Client: The target is a Cthe-2314-like HEPN domain-containing protein from Paenibacillus: MMRYVRYPNQEEWTDIFNRSPFKGFNFSSLDFIDKNVETTDIFDTPILNSNGLQLIQRVRSLNESYILLNFYYELGIPDETEQRKHKDLFINFEAHHYSIKEKFDYYTDVLYFNIFSCWETLGHILNIQYDLKMKRVDFKAIVRSLEKIDTEMFLKLNKIINDVEFKEANKYRHQITHNQLPNIPGLVRTLHKSGVETEKVQEYLCSKNAFKNINSIIELLKKSILIIRK

The starting binder is this nanobody: EVQLVESGGGLVQPGRSLTLSCAASGFPVGLFDTGWYRQAPGKQRELVAAIDNYETFYIDSVRGRFTISRDNAKNSIYLQMNSLRPEDTALYYCARDVDMDDLDVEPHYWGQGTQVTVSS

Folding the sequences together gives this model.
Amino acid sequence: MMRYVRYPNQEEWTDIFNRSPFKGFNFSSLDFIDKNVETTDIFDTPILNSNGLQLIQRVRSLNESYILLNFYYELGIPDETEQRKHKDLFINFEAHHYSIKEKFDYYTDVLYFNIFSCWETLGHILNIQYDLKMKRVDFKAIVRSLEKIDTEMFLKLNKIINDVEFKEANKYRHQITHNQLPNIPGLVRTLHKSGVETEKVQEYLCSKNAFKNINSIIELLKKSILIIRK
Amino acid sequence: EVQLVESGGGLVQPGRSLTLSCAASGFPVGLFDTGWYRQAPGKQRELVAAIDNYETFYIDSVRGRFTISRDNAKNSIYLQMNSLRPEDTALYYCARDVDMDDLDVEPHYWGQGTQVTVSS
């Protein structure tokens, strides 16, 4: 079996970056230094600085992972399946396509995980900034808690968590963490706390749609950062 | 103030249809996850159907018979109930803040309910 092992050279790297959602993104906007926010706890300022530095590092990792994702995507992955059965998912694959798809899928998982880790870090920042004292920092839960505290911030962020692309991505990353392979169609069985069992057929997320969704949620993340920074 | 007001319940024969309506005020329905719950006599309240910007959800006993929808212009949520059965007899509630990622989370806002009775 032929394995595809090539990585982008410097010119390919630069070309992809110049066409990426990170072109022109101001990384200084990630500095959440709490100089202008009044707090009753003298230890909150170092915690906000630590989360801001973590966010900077996480976003830089997204940029590198995105360049690799984009590189393998543009080599061509003929897995569009809108009109095909599960057994036909790879009918147009040549030997080299399997290696390319394997690498694309790896960076797809890395990007979904790291993008939502960025939203979790933003959740930690909001938890401190608004003194919410929440023990579990889920971004959706943090945003919902703002409804009666800061309605303007809530309305802006609520549009993000209700965006179709956010909801699709959130479902995908939950499937990854629950040891379900979201890029492989199959029957998913869920046992709810009430004892009710539900079943559904998981649709295949083809490489084209995964790539489109990743590009969209990177833009939603950038919007979230700018909203929170004010 | 957040309000949910259900209507459209009644007494119907098995196999017939009803449409439940939920008039929402104090929030735009298109920006929140909403759903329908029901409570049969002596039973706990159970989710029936939910809707958000991405998908709809139905419990197995109603899938294929019930359809949830919403109308952002009228700020309303609907439940079309076809092929009604006696076991569908319950008090039906409209709710906001349904969590489709965790069905064990209870919605924060509820209506007062509308009675549906299916009998010969």

Where do they meet?

Consultant: The site combines helices rich in basic residues, including K140, R144, K167 and K171, with nearby loops and strands carrying R136 and H192 through K200. Numbering is sequential along each chain, not an antibody scheme. All structures here, and every verdict on binding, are computed rather than measured.

Client: What does L31→D/V105→D do to the nanobody?

Consultant: In CDR1, L31 hydrogen-bonds through its backbone to the target's N158 and N162, while V105 in CDR3 has no lasting contact. The pair is expected to help and becomes the baseline. D31 keeps those bonds, and D105 grazes target R136. Added negative charge may suit this basic surface, though neither mutation can be credited alone.

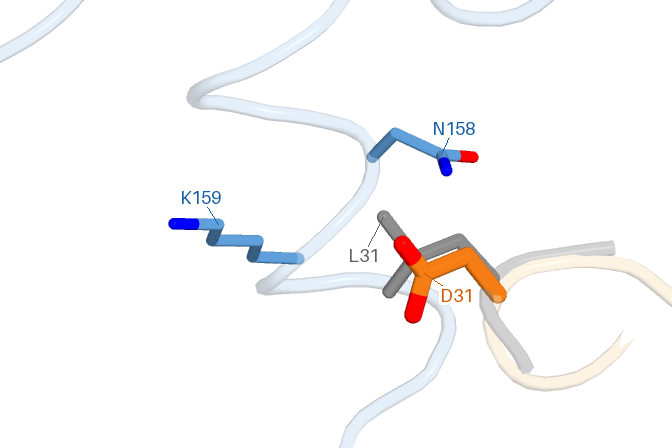
L31→D beside target N158 and K159, with the old side chain gray, the new one orange and target residues blue. Throughout, dashed lines are the polar contacts of just the one model drawn; only those that persist from model to model count as bonds in the text.

Client: And E55→G/D104→P?

Consultant: E55 in CDR2 forms a salt bridge with target K171, and D104 in CDR3 packs against and hydrogen-bonds to target K193 and S194. This design is expected to hurt badly, so the baseline stays. No reliable pose emerges. Losing those polar contacts or altering loop flexibility could be responsible, but this pair cannot tell us which mutation matters.

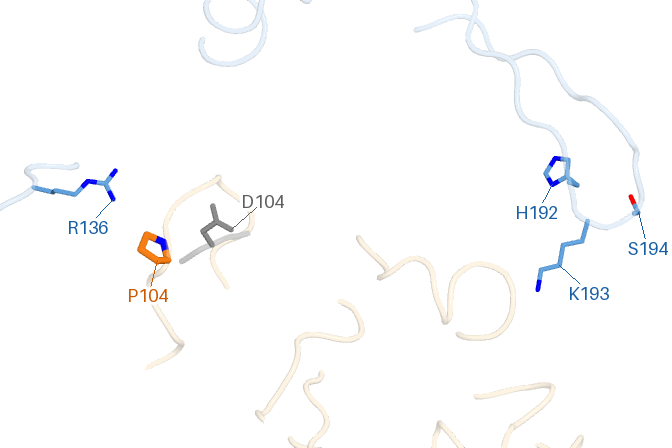
D104→P with target R136, H192, K193 and S194.

Client: What about D101→Q/D105→W, both in CDR3?

Consultant: D101 makes salt bridges to the target's K140 and K171, hydrogen-bonds to N170 and rests on H174; D105 only brushes R136. Little change is expected, and the pair is not kept. Q101 lies against K171 and H174, and W105 against R136. Binder D33 gains a bridge to K140 as binder D99 loses one, so gains and losses may cancel.

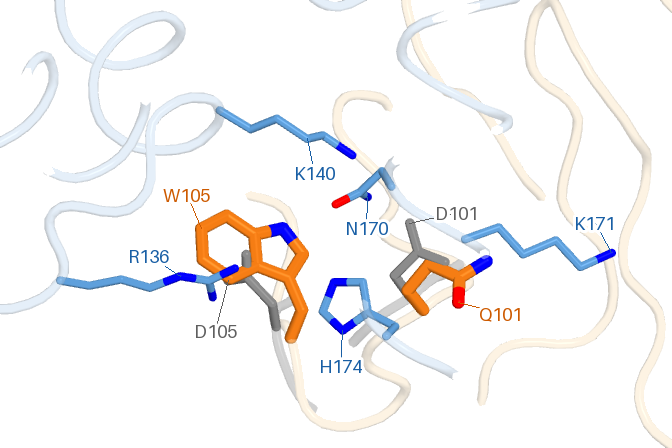
D101→Q/D105→W with target R136, K140, N170, K171 and H174.

Client: How does D52→F/R96→K fare?

Consultant: D52 in CDR2 packs against target K167 and pairs with its charge, while R96 in CDR3 bridges to target E147. The mutations are expected to hurt severely and are dropped. The binder cannot be placed with confidence. Phenylalanine cannot form a salt bridge and lysine has less reach than arginine, so either could contribute.

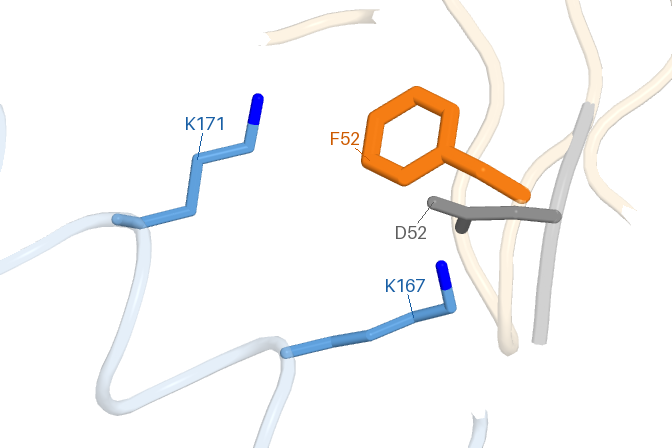
D52→F laid onto the earlier design's pose, near target K167 and K171.

Client: And Y109→P alone?

Consultant: Y109, at the end of CDR3, only skims target E147 and K148. Proline is expected to hurt greatly, so tyrosine stays. There is no dependable pose to inspect. With so little contact to lose, the tyrosine may matter mainly for supporting the loop.

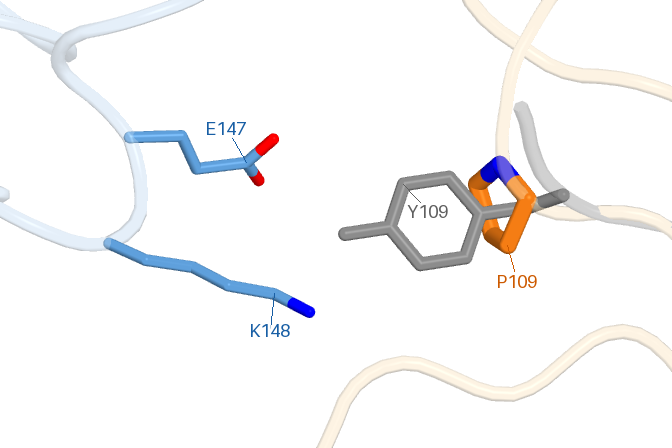
Y109→P near target E147 and K148.

Client: What happens with G30→S/M100→L?

Consultant: G30 in CDR1 has no regular partner, and M100 in CDR3 grazes target K171. This is expected to help, and both mutations join the baseline. S30 still lacks a partner, L100 lightly touches target H192, and binder D31 now rests against target K159. These small differences don't clearly explain the gain.

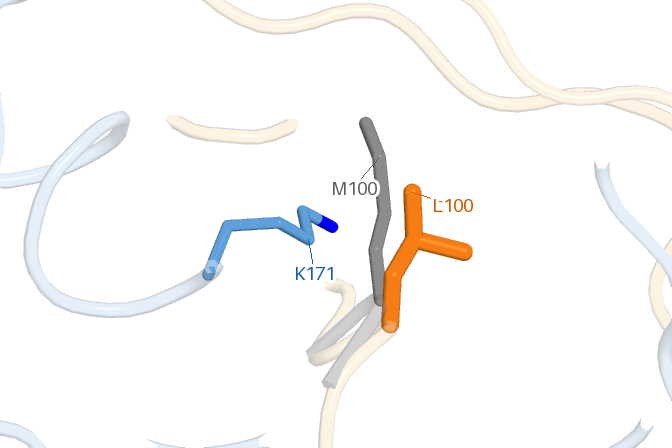
M100→L near target K171.

Client: What about D104→P by itself?

Consultant: D104 hydrogen-bonds to the backbone of target K193 and S194 and leans on K193. Here proline is expected to help, and it is carried forward. P104 merely brushes target R136, but the pose shifts. Binder D102 gains packing and a salt bridge with target K140, despite nearing the acidic D138. Binder D101 loses its bonds to K140 and N170, and binder D33 a bridge to R144.

Proline may stiffen CDR3 into a shape that presents D102 well. This also casts suspicion on E55→G in the earlier pair, although the baseline has changed since.

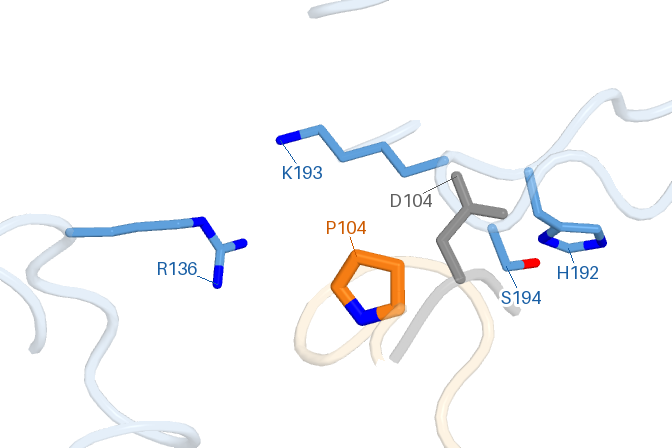
D104→P beside target R136, H192, K193 and S194.

Client: What does D102→Q do?

Consultant: D102 now bridges to the target's K140 and R173, hydrogen-bonds to N170 and H174, and bonds through its backbone to R136. Glutamine is expected to hurt and is not adopted. In a shifted pose, Q102 only skims target R136, D138 and K193, and binder L103 leaves A141 and R144. Binder D99 and D101 find new salt bridges, apparently without making up the loss. The charge at 102 seems worth its proximity to D138.

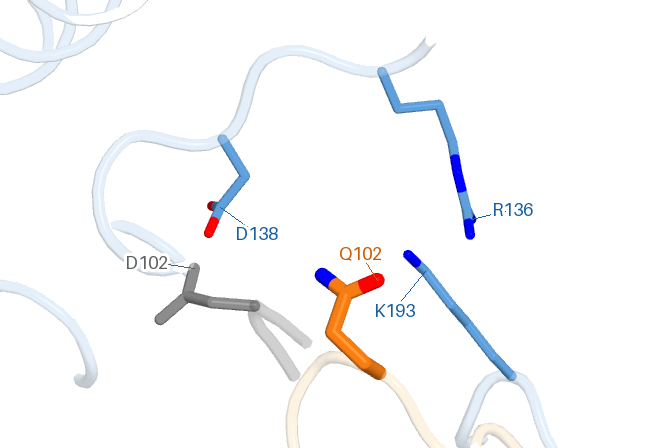
D102→Q with the old binder laid onto the new pose, near target R136, D138 and K193.

Client: And L100→P/P104→S?

Consultant: L100 now sits against target H192 and makes backbone-to-backbone hydrogen bonds with K193 and S194; P104 grazes R136. Expect this to hurt a great deal, leaving the baseline unchanged. P100 scarcely reaches H192, S104 has no lasting contact, and D102 loses K140. Proline lacks a backbone NH to donate, and serine may loosen the loop; either could explain it.

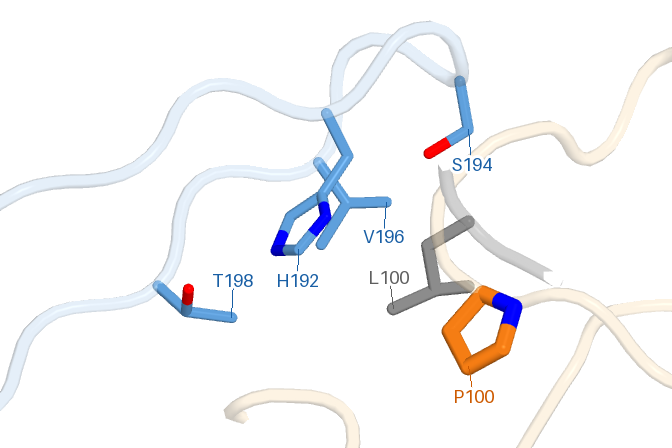
L100→P with target H192, S194, V196 and T198.

Client: How about D33→T/D102→E?

Consultant: D33 in CDR1 bridges to target K167, while D102 holds its network around K140 and R173. Together the mutations are expected to hurt, and neither is kept. T33 hydrogen-bonds to K167, but E102 makes no stable contact. Glutamate keeps the charge yet may be too long, though the lost bridge at 33 could also count.

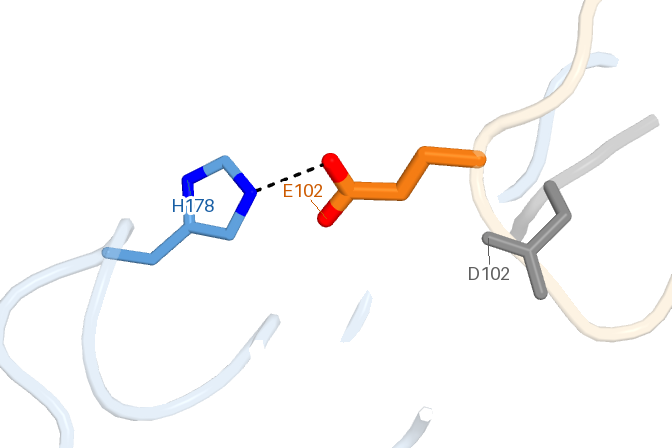
D102→E with the old binder laid onto the new pose, near target H178.

Client: What of D99→T?

Consultant: D99 in CDR3 forms a salt bridge with target K140. Threonine is expected to hurt sharply, so aspartate remains. T99 just reaches target R144, and binder D101 takes up K140 as D102 loses it. This suggests that D99 helps hold the loop in register around that lysine.

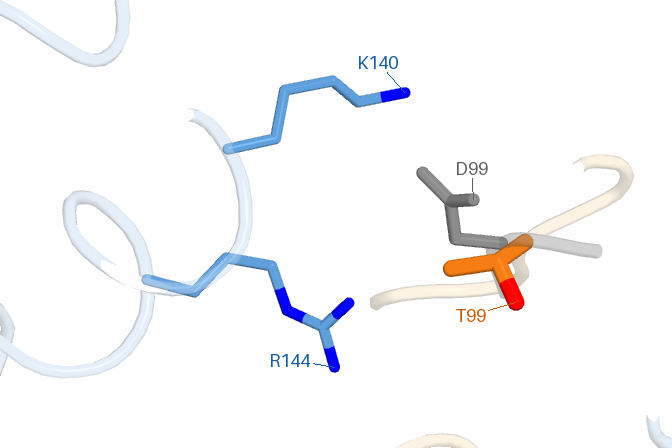
D99→T near target K140 and R144.

Client: And F57→S/R96→H?

Consultant: F57 in CDR2 lies against target H192 and T198, and R96 bridges to E147. This design is expected to hurt heavily and is set aside. No trustworthy pose results. Serine gives up the aromatic surface, and histidine is shorter than arginine and mostly neutral. Both designs that alter R96 suffer, which hints at its importance without isolating it.

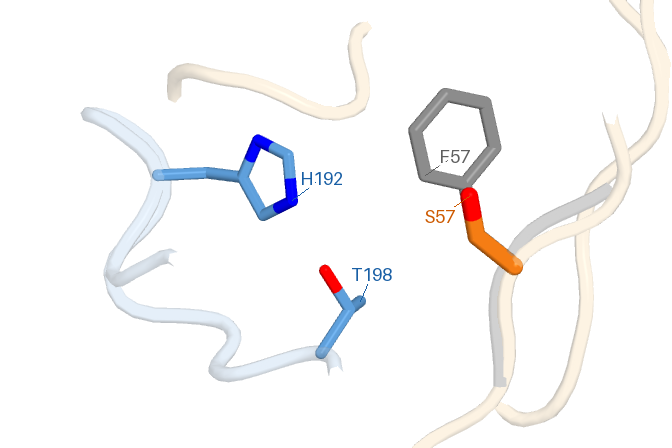
F57→S laid onto the earlier design's pose, near target H192 and T198.

Client: What comes of Y54→K/D99→P?

Consultant: Y54 in CDR2 covers target V164, K167 and E168, while D99 pairs with K140. These mutations are expected to hurt badly, and the baseline stands. K54 bridges to E168 but sits near the like-charged target K171. P99 rests on target S194, and binder D31 loses its bridge to K159. Losing D99's acid could suffice, given the threonine result, so the cost of K54 is unclear.

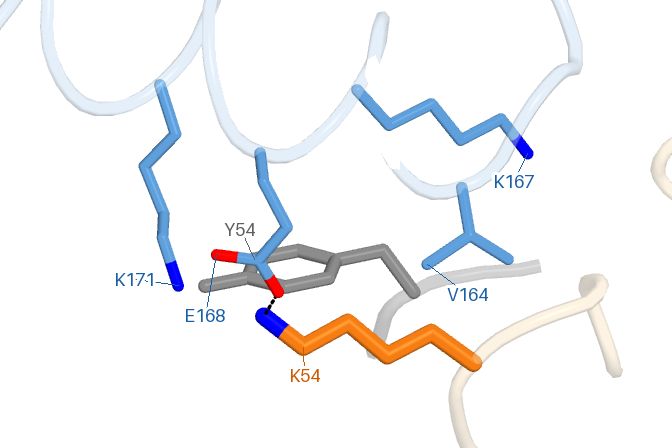
Y54→K with target V164, K167, E168 and K171.

Client: And Y58→H/Y109→N?

Consultant: Y58 in CDR2 brushes target E197 and T198, as Y109 does E147 and K148. Replacing them is expected to hurt greatly, so both tyrosines stay. Neither new residue keeps a contact, and D102 loses interactions with K140, N170 and R173. That fits an indirect role for Y109 in shaping CDR3, though Y58 may contribute too.

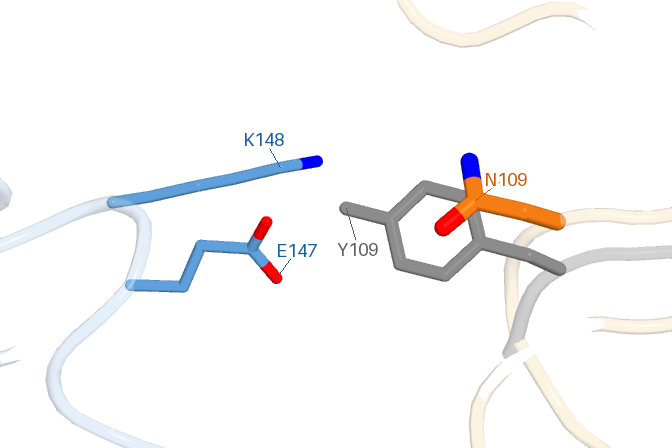
Y109→N near target E147 and K148.

Client: How does E55→R/D97→E compare?

Consultant: E55 bridges to target K171 and K200; D97 in CDR3 lies against target R144, close to the acidic E147. The pair is expected to hurt severely and is not retained. R55 faces the like charge of K200, E97 keeps the same neighbours, and the pose shifts, with D102 losing K140 and N170. Charge reversal is a plausible cause, consistent with the earlier glycine design, but it is not isolated.

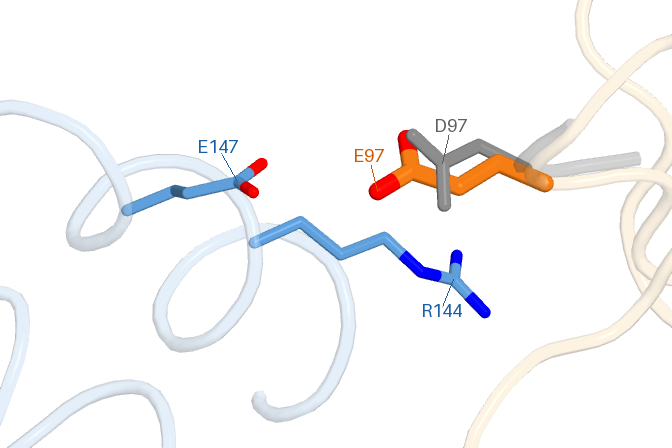
D97→E beside target R144 and E147.

Client: Which design comes out best overall?

Consultant: The one carrying G30→S/L31→D/M100→L/D104→P/V105→D. It is predicted to bind far better than the start, with moderate confidence in the modelled interface. Its sequence is: EVQLVESGGGLVQPGRSLTLSCAASGFPVSDFDTGWYRQAPGKQRELVAAIDNYETFYIDSVRGRFTISRDNAKNSIYLQMNSLRPEDTALYYCARDVDLDDLPDEPHYWGQGTQVTVSS

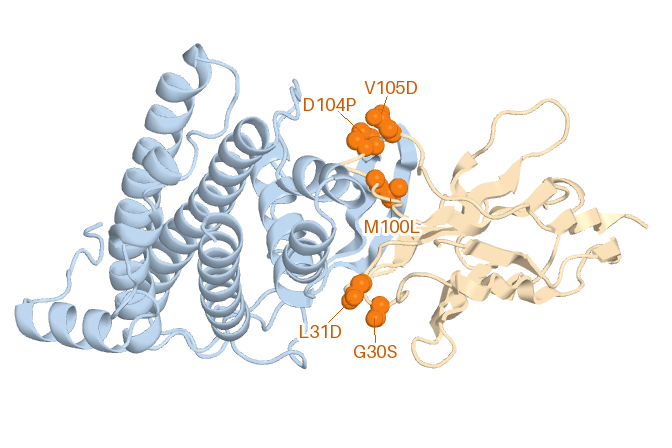
The whole final complex, with the target pale blue, the binder pale orange and side chains that differ from the start as orange spheres.

Client: So what does this target want from a binder?

Consultant: The predictions favor well-placed acids facing its basic residues. Single mutations make the clearest case for binder D99 and D102 around target K140, and for proline at 104, which probably shapes that loop. Paired mutations and contacts also support acids at binder 33 and 52 facing K167, at 55 facing K171 and K200, and at 31 facing K159, plus arginine at 96 facing E147.

For packing, they favor the binder's aromatic Y54 and F57 and its leucines at 100 and 103, with the backbone at 100 free to hydrogen-bond. They argue against neutralizing or reversing the key acids, probably against lengthening D102, and against proline at 109 and perhaps at 99 or 100. Keep Y109 too, since a residue that hardly touches the target can still matter greatly to predicted binding.